The target was a PAAR domain-containing protein from an unclassified Lysobacter, and the sequence used may represent only one of its domains. The binder was a 116-residue nanobody, numbered sequentially here.

Target: MPKRYIIVVGDTTTAGGQTIEGLPDVRVACTDGGLRAVTCPGHAVTCGQCGRTTVLEGAIYFGNLRVAYDGAALACGHRLVSRKQRLVSVEVAEENTASDTTGPS

Starting nanobody: EVQLVESGGGLVQAGGSLGLSCSASGLDFSLNSMGWYRQAPGKQREFVARIYIFGATEYADTVKGRFTISRDNAKNTVYLQMNSLKPEDTAVYYCSSTDYDGNQYWGQGTLVTVSS

Predicted structure:
């Protein structure tokens, strides 16, 4: 069950640039003491190599609210990188990387 | 239908403490920011404190260090602990809820009177 930090406005990508859009009423305390809006699928990102793109992947936080997370894919193919906060994570469902049946007796 | 019900108001001497609570129903509490506002007689309603979905807080400068907002998502309840109360804190205190789409809901208020 991997946990990944959620993405906020001002986070970056594997190719540079930064997230530019988030939900204004959903804010997280950041390591610099400020509050930043949470970024979700469909929100705008300036990728350093691709220019304007959007967040493709998210994880369900609660009910119908999906949030972007560290490593989530952008439509351009690069991935988001969490930099601004270390307090809030989500469980990212469904990377059963191995189902090993050779466990101990 | 959304309902916000405040409780805990009353009369308290200056320098005293009082705890307010607000029970919420008819909404996804964990997906709402919660807040407290107050209105003194003859004045406009003013912001007091807010707590966001993930627990970050904001306070008006006039209450920083004296008031503490908290939430219990399991009980659908937001709290305001008020310490070192002053006569200037006398007001009707309103609970507020804001969903992530920006829709805002209000309680009917609870009166706090701080006597000198």
């Amino acid at each position: 069950m991997p946990k990944r930090y959620i993405i906020v406005v001002g986070d970056t990508t594997t190719a540079g640039g930064q997230t530019i859009e988030g939900l204004p009423d959903v804010r997280v305390a950041c390591t610099d003491g400020g509050l930043r809006a949470v970024t979700c699928p469909g929100h705008a990102v300036t990728c350093g190599q691709c220019g304007r793109t959007t967040v493709l992947e998210g994880a369900i936080y609660f009910g119908n609210l999906r949030v972007a997370y560290d490593g989530a894919a952008l439509a351009c193919g690069h991935r988001l990188v969490s930099r601004k906060q270390r307090l809030v994570s989500v469980e990212v469902a469904e990377e059963n990387t191995a189902s090993d049946t050779t466990g101990p007796s | 239908e959304v309902q916000l019900v405040e409780s805990g108001g009353g009369l308290v001497q200056a320098g005293g403490s009082l705890g307010l609570s607000c029970s919420a129903s008819g909404l996804d509490f964990s997906l709402n920011s919660m807040g407290w506002y107050r209105q003194a007689p003859g004045k406009q309603r003013e912001f007091v404190a807010r707590i966001y979905i993930f627990g970050a807080t904001e306070y008006a400068d006039t209450v920083k260090g004296r008031f503490t907002i908290s939430r219990d998502n399991a009980k659908n309840t937001v709290y305001l602990q008020m310490n070192s109360l002053k006569p200037e804190d006398t007001a009707v205190y309103y609970c507020s809820s804001t969903d992530y789409d920006g829709n805002q809901y209000w309680g009917q208020g609870t009166l706090v009177t701080v006597s000198s």

The site comprised target strand residues Arg27, Val28, Ala29, Leu35, Tyr61, Phe62 and Leu65, and loop residues Ile6, Leu23, Asp25, Val26, Val38, Gly63, Asn64, Leu87 and Val88. All structures and binding changes described here were computed, not measured. Each mutant was made from, and compared with, the best design so far, termed the parent sequence.

With glycine 102 to asparagine in CDR3, the binder was predicted to fall far below the parent sequence. Gly102 had only grazed target Asp25, and the mutant could not be placed reliably. Lost contacts explained little, although the loop may have needed glycine's backbone freedom.

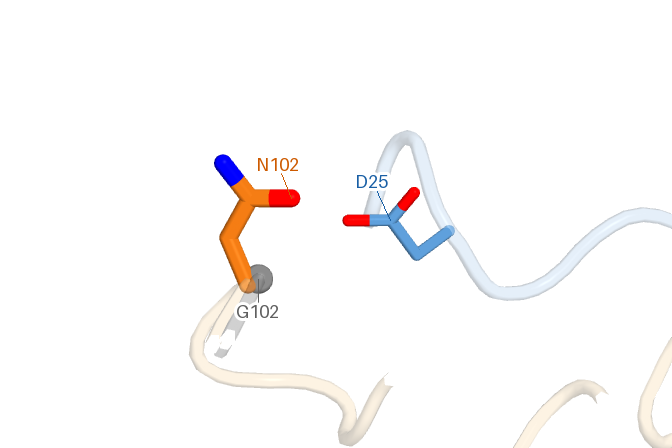
Glycine 102 to asparagine near target Asp25, overlaid on the parent pose, with the old residue gray, the new one orange and the target blue. Throughout, dashed lines are the polar contacts of just the one model drawn; the text follows the consensus of the predictions, so the two can differ.

Against the parent sequence, the mutant combining serine 30 to isoleucine and alanine 56 to serine ranked about equally for predicted binding. In CDR1, Ile30 lay against target Phe62, as serine had. In CDR2, Ala56 had brushed target Arg27, Ala29 and Leu35, whereas Ser56 packed against Val28 and Ala29 and hydrogen-bonded to the latter's backbone. Binder Ser33 also gained a hydrogen bond to the backbone of target Asp25. These additions brought no net advantage and were not retained.

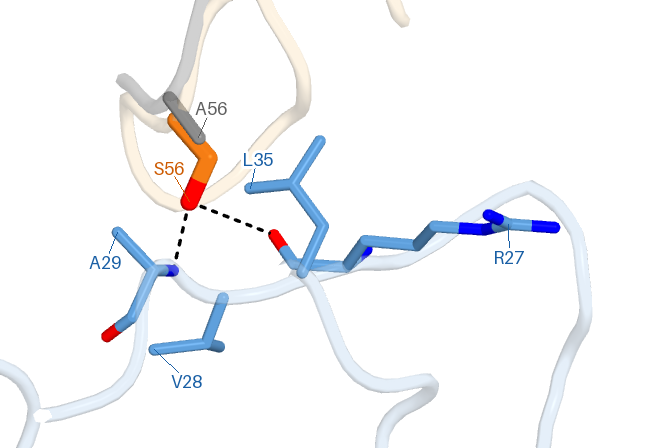
Alanine 56 to serine beside target Arg27, Val28, Ala29 and Leu35.

For serine 33 to glycine, tyrosine 100 to valine and glycine 102 to lysine together, the predicted outlook was negative. Binder residues 33 and 102 had only skimmed target Asp25, but Tyr100 had rested on target Leu23 and Leu65. Valine may have been too short to replace that ring, though no dependable pose emerged and the substitutions could not be separated.

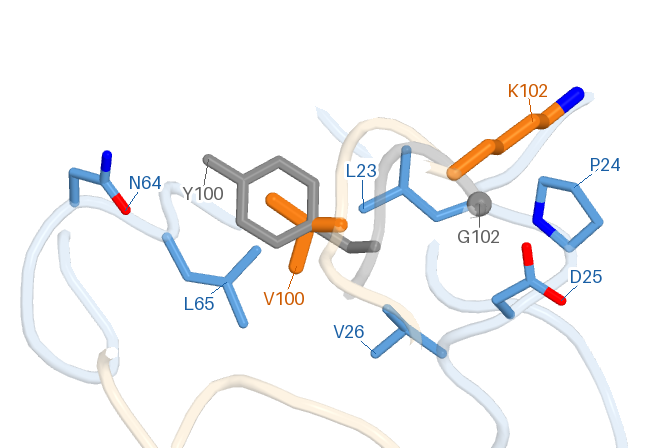
Tyrosine 100 to valine and glycine 102 to lysine, with target Leu23, Asp25 and Leu65.

Modelled binding after isoleucine 53 to leucine and aspartate 99 to phenylalanine was weaker. Binder Ile53 had packed against target Val26, while Asp99 scarcely reached target Asp25. Leucine's different branching may have fitted the valine less well, but the pose was uncertain and either substitution could have been responsible.

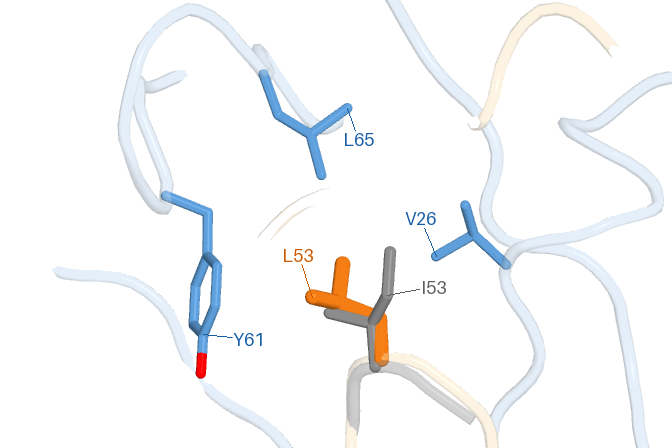
Isoleucine 53 to leucine near target Val26, Tyr61 and Leu65.

Carrying serine 30 to isoleucine and tyrosine 52 to phenylalanine, the binder was expected to underperform the parent sequence. Tyr52 had lain against target Asp25, Arg27 and Leu35, and the mutant had no trustworthy placement. Since Ile30 had appeared in a neutral mutant, suspicion fell on the loss of the tyrosine hydroxyl beside these charged residues.

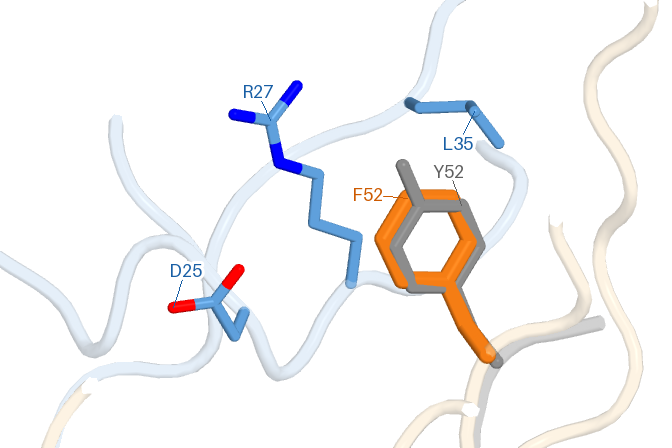
Tyrosine 52 to phenylalanine beside target Asp25, Arg27 and Leu35.

The mutant with aspartate 99 to isoleucine and tyrosine 100 to leucine ranked far below the parent sequence for predicted binding. Its pose was unresolved. Like valine, leucine at binder position 100 lacked a broad ring to cover target Leu23 and Leu65, although Ile99 may have contributed.

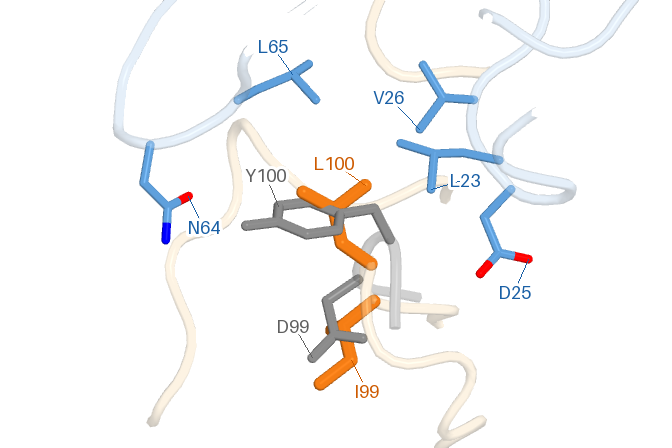
Tyrosine 100 to leucine and aspartate 99 to isoleucine, with target Leu23, Asp25 and Leu65.

Serine 30 to lysine, leucine 31 to isoleucine and tyrosine 100 to tryptophan together had a strongly negative computed outlook. The original residues had jointly covered target Phe62, Leu65 and Leu23, with binder Leu31 touching Phe62 and Leu65. Added charge, altered branching or a larger ring could each have disturbed this hydrophobic patch, and no reliable pose distinguished among them.

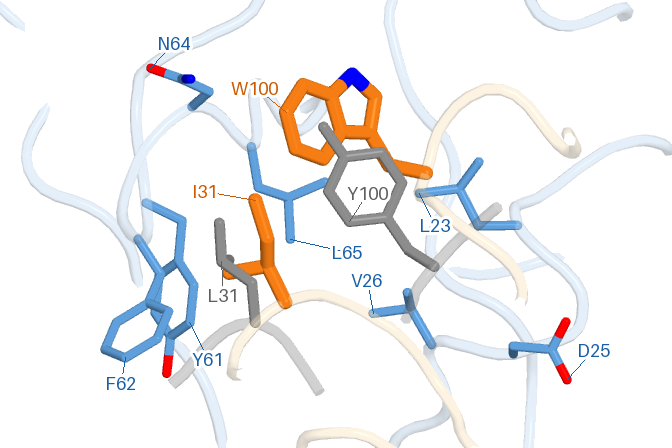
Tyrosine 100 to tryptophan and leucine 31 to isoleucine, with target Leu23, Phe62 and Leu65.

After phenylalanine 54 to histidine and threonine 98 to aspartate, predicted binding was much weaker. Binder Phe54 had nestled among target Ile6, Val26, Val28, Val38, Tyr61 and Val88, a poor setting for a polar imidazole. Thr98 had contacted target Asp25, which an aspartate could repel. Both explanations remained inferences, as the mutant found no convincing position.

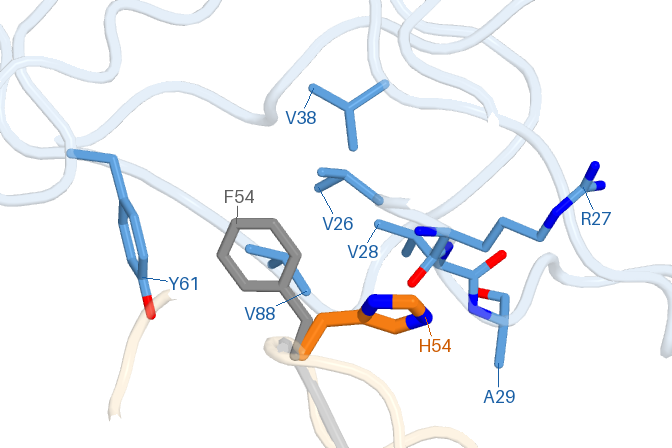
Phenylalanine 54 to histidine, overlaid on the parent pose, with target Val26, Val28, Val38, Tyr61 and Val88.

With serine 30 to isoleucine and alanine 56 to aspartate, the binder was predicted to trail the parent sequence badly. No settled pose was obtained, but the mutant differed from the neutral Ile30 and Ser56 combination only at position 56. A carboxylate therefore seemed ill suited to the space by target Val28, Ala29 and Leu35, despite the nearby Arg27.

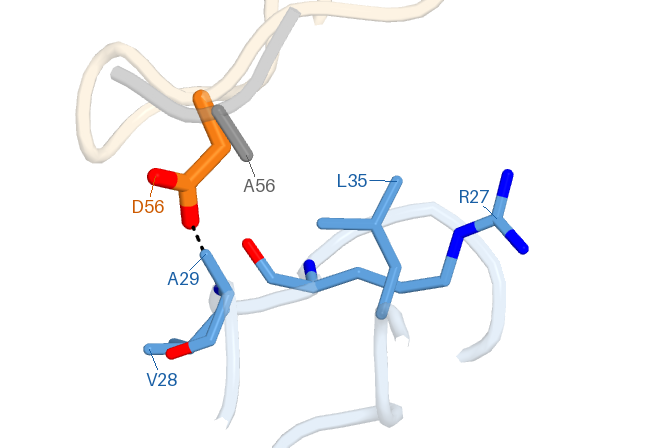
Alanine 56 to aspartate near target Arg27, Val28, Ala29 and Leu35.

Compared with the parent sequence, the mutant bearing serine 30 to asparagine and tyrosine 52 to aspartate ranked much lower for modelled binding. It could not be positioned with confidence. Asp52 removed a packing ring and introduced negative charge near target Asp25, either plausibly harmful, while the effect of Asn30 beside target Phe62 was unknown.

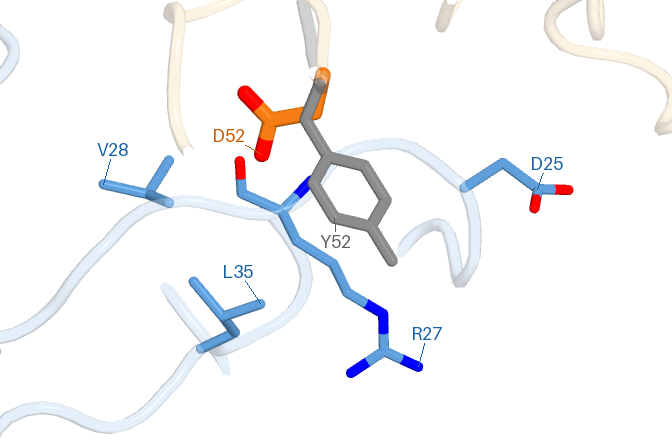
Tyrosine 52 to aspartate, overlaid on the parent pose, with target Asp25, Arg27 and Leu35.

For aspartate 99 to tyrosine, the predicted outlook was positive, and this mutant became the parent sequence. Both residues only grazed target Asp25, so their contacts did not explain the gain. Removing a negative charge near that aspartate may have helped, though the earlier mutants containing Phe99 or Ile99 showed that this did not guarantee a gain.

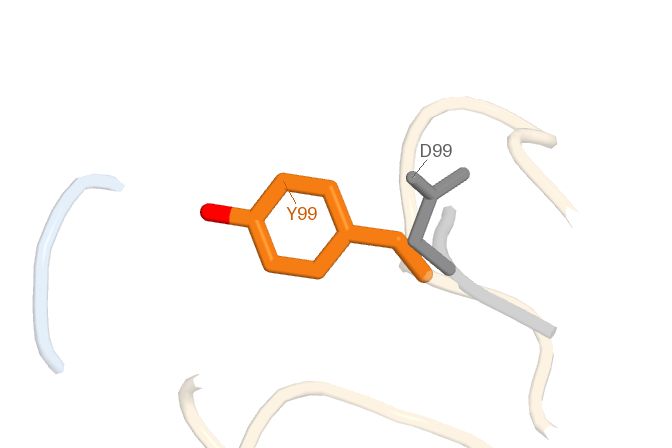
Aspartate 99 to tyrosine, with no target residue close enough to be drawn.

Computed binding after tyrosine 100 to phenylalanine was about the same, and the parent sequence was kept. Both rings packed against target Leu23, Asn64 and Leu65, but only tyrosine hydrogen-bonded to the Asn64 backbone. The ring thus appeared to matter more than its hydroxyl.

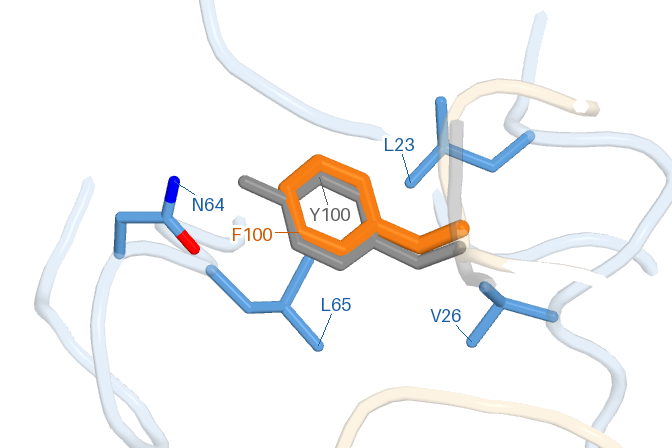
Tyrosine 100 to phenylalanine, with target Leu23, Val26, Asn64 and Leu65.

With tyrosine 99 to aspartate, aspartate 101 to tyrosine and glycine 102 to aspartate, the binder was expected to fall well short of the parent sequence. Binder Asp101 had made no lasting target contact, and the mutant's pose was indeterminate. Reversing the earlier gain, losing Gly102 and placing acidic groups near target Asp25 were all possible causes.

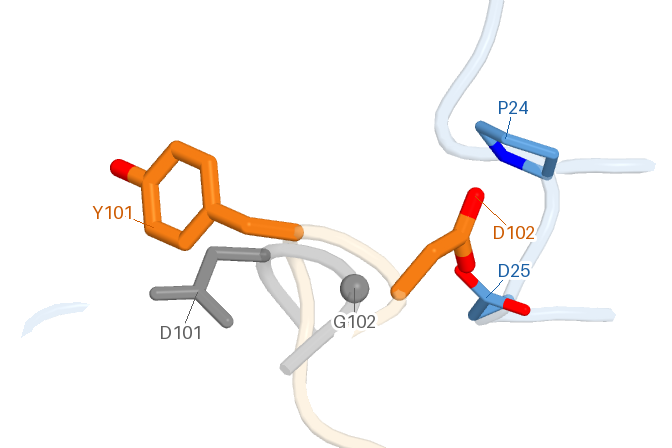
Aspartate 101 to tyrosine and glycine 102 to aspartate, overlaid on the parent pose, with target Pro24 and Asp25.

The tyrosine 52 to histidine mutant ranked below the parent sequence for predicted binding. Tyr52 had packed against target Asp25 and Arg27, whereas histidine retained only Arg27. Together with the phenylalanine and aspartate mutants, this suggested that the position needed tyrosine's full reach.

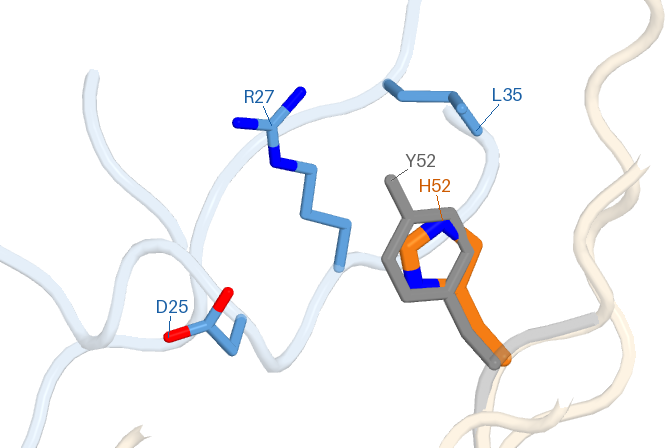
Tyrosine 52 to histidine beside target Asp25, Arg27 and Leu35.

Serine 30 to valine with tyrosine 100 to phenylalanine had a favorable computed outlook, and both were carried forward. Val30 kept the contact with target Phe62, while Phe100 again preserved the packing and lost the hydrogen bond to target Asn64. Because Phe100 alone had been neutral, the gain probably came from Val30 or the pairing. A compact nonpolar group may have suited the Phe62 ring, although the larger isoleucine had shown no benefit in its combinations.

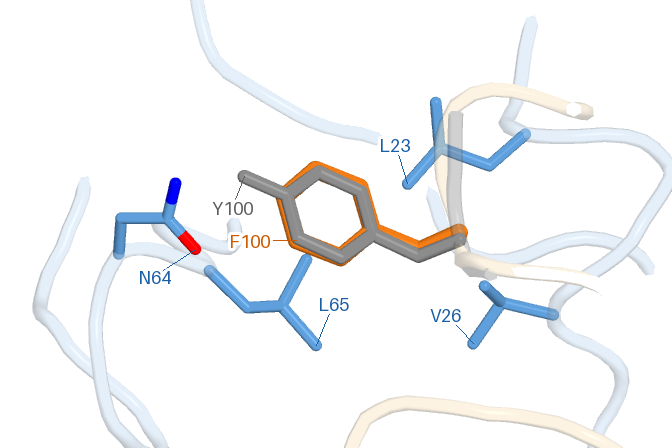
Tyrosine 100 to phenylalanine in the double mutant, with target Leu23, Asn64 and Leu65.

Predicted binding after tyrosine 99 to aspartate alone was weaker. In this parent sequence, Tyr99 had hydrogen-bonded to target Asn64, whereas aspartate merely brushed target Asp25. A new hydrogen bond from binder Ser33 to the Asp25 backbone apparently did not compensate.

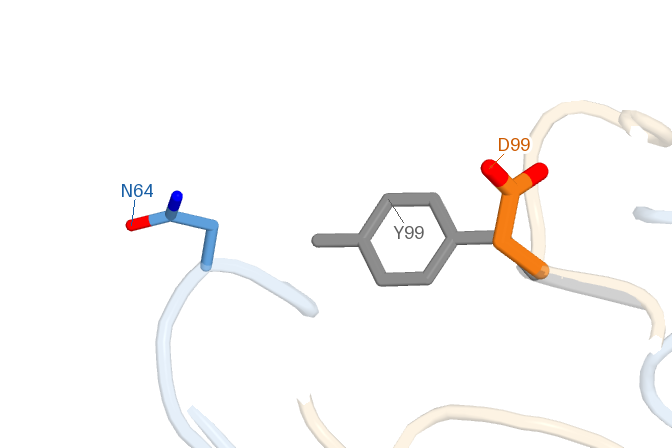
Tyrosine 99 to aspartate near target Asn64.

With serine 33 to arginine, tyrosine 99 to aspartate and glutamine 104 to glutamate, the binder was predicted to outbind the parent sequence, and all were retained. Where Ser33 had hardly reached target Asp25, Arg33 packed against it and formed a salt bridge. Position 99 again lost its bond to target Asn64, and binder Phe54 lost contact with target Val38. Neither residue at binder position 104 steadily touched the target. Since Asp99 alone had been unfavorable, the salt bridge was the likeliest explanation, although Arg33 was never separated from Glu104.

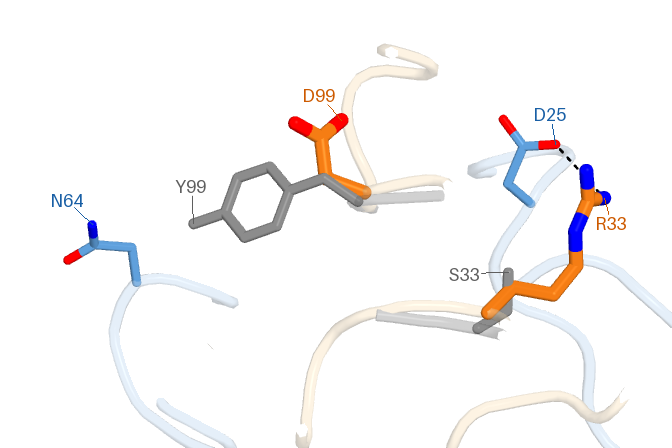
Serine 33 to arginine and tyrosine 99 to aspartate, with target Asp25 and Asn64.

This mutant was the best overall, with a confidently modelled interface and far better predicted binding than the starting nanobody. It differed from the start by Val30, Arg33, Phe100 and Glu104.

Final nanobody: EVQLVESGGGLVQAGGSLGLSCSASGLDFVLNRMGWYRQAPGKQREFVARIYIFGATEYADTVKGRFTISRDNAKNTVYLQMNSLKPEDTAVYYCSSTDFDGNEYWGQGTLVTVSS

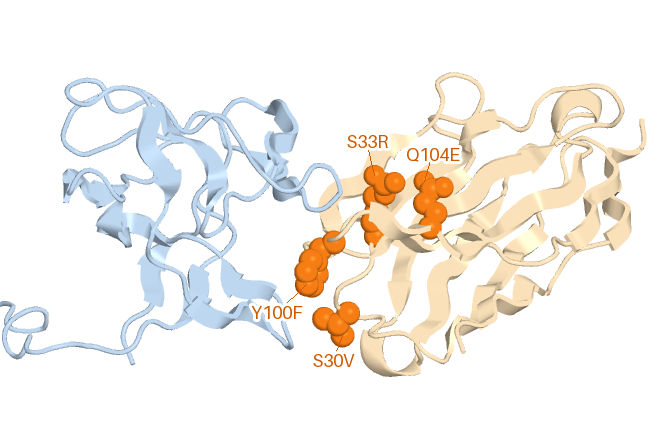
The final complex, with the target pale blue, the binder pale orange and side chains differing from the start as orange spheres.

Overall, the predictions favored hydrophobic coverage joined to a positive charge facing target Asp25. Binder Phe54 sat among target Ile6, Val26, Val28, Tyr61 and Val88, with binder Ile53 also on Val26. Compact nonpolar Val30 and Leu31 covered target Phe62, and phenylalanine or tyrosine at binder position 100 covered target Leu23, Asn64 and Leu65. Binder Arg33, Tyr52 and Thr98 surrounded target Asp25, while binder Glu58 rested on target Leu35. Tyrosine was preferred at position 99 alongside Ser33, but was untested with Arg33. The predictions argued against replacing Tyr52 or Gly102 and against aspartate at position 56. Less certainly, because other substitutions accompanied them, they disfavored histidine at 54, aspartate at 98, and aliphatic residues or tryptophan at 100.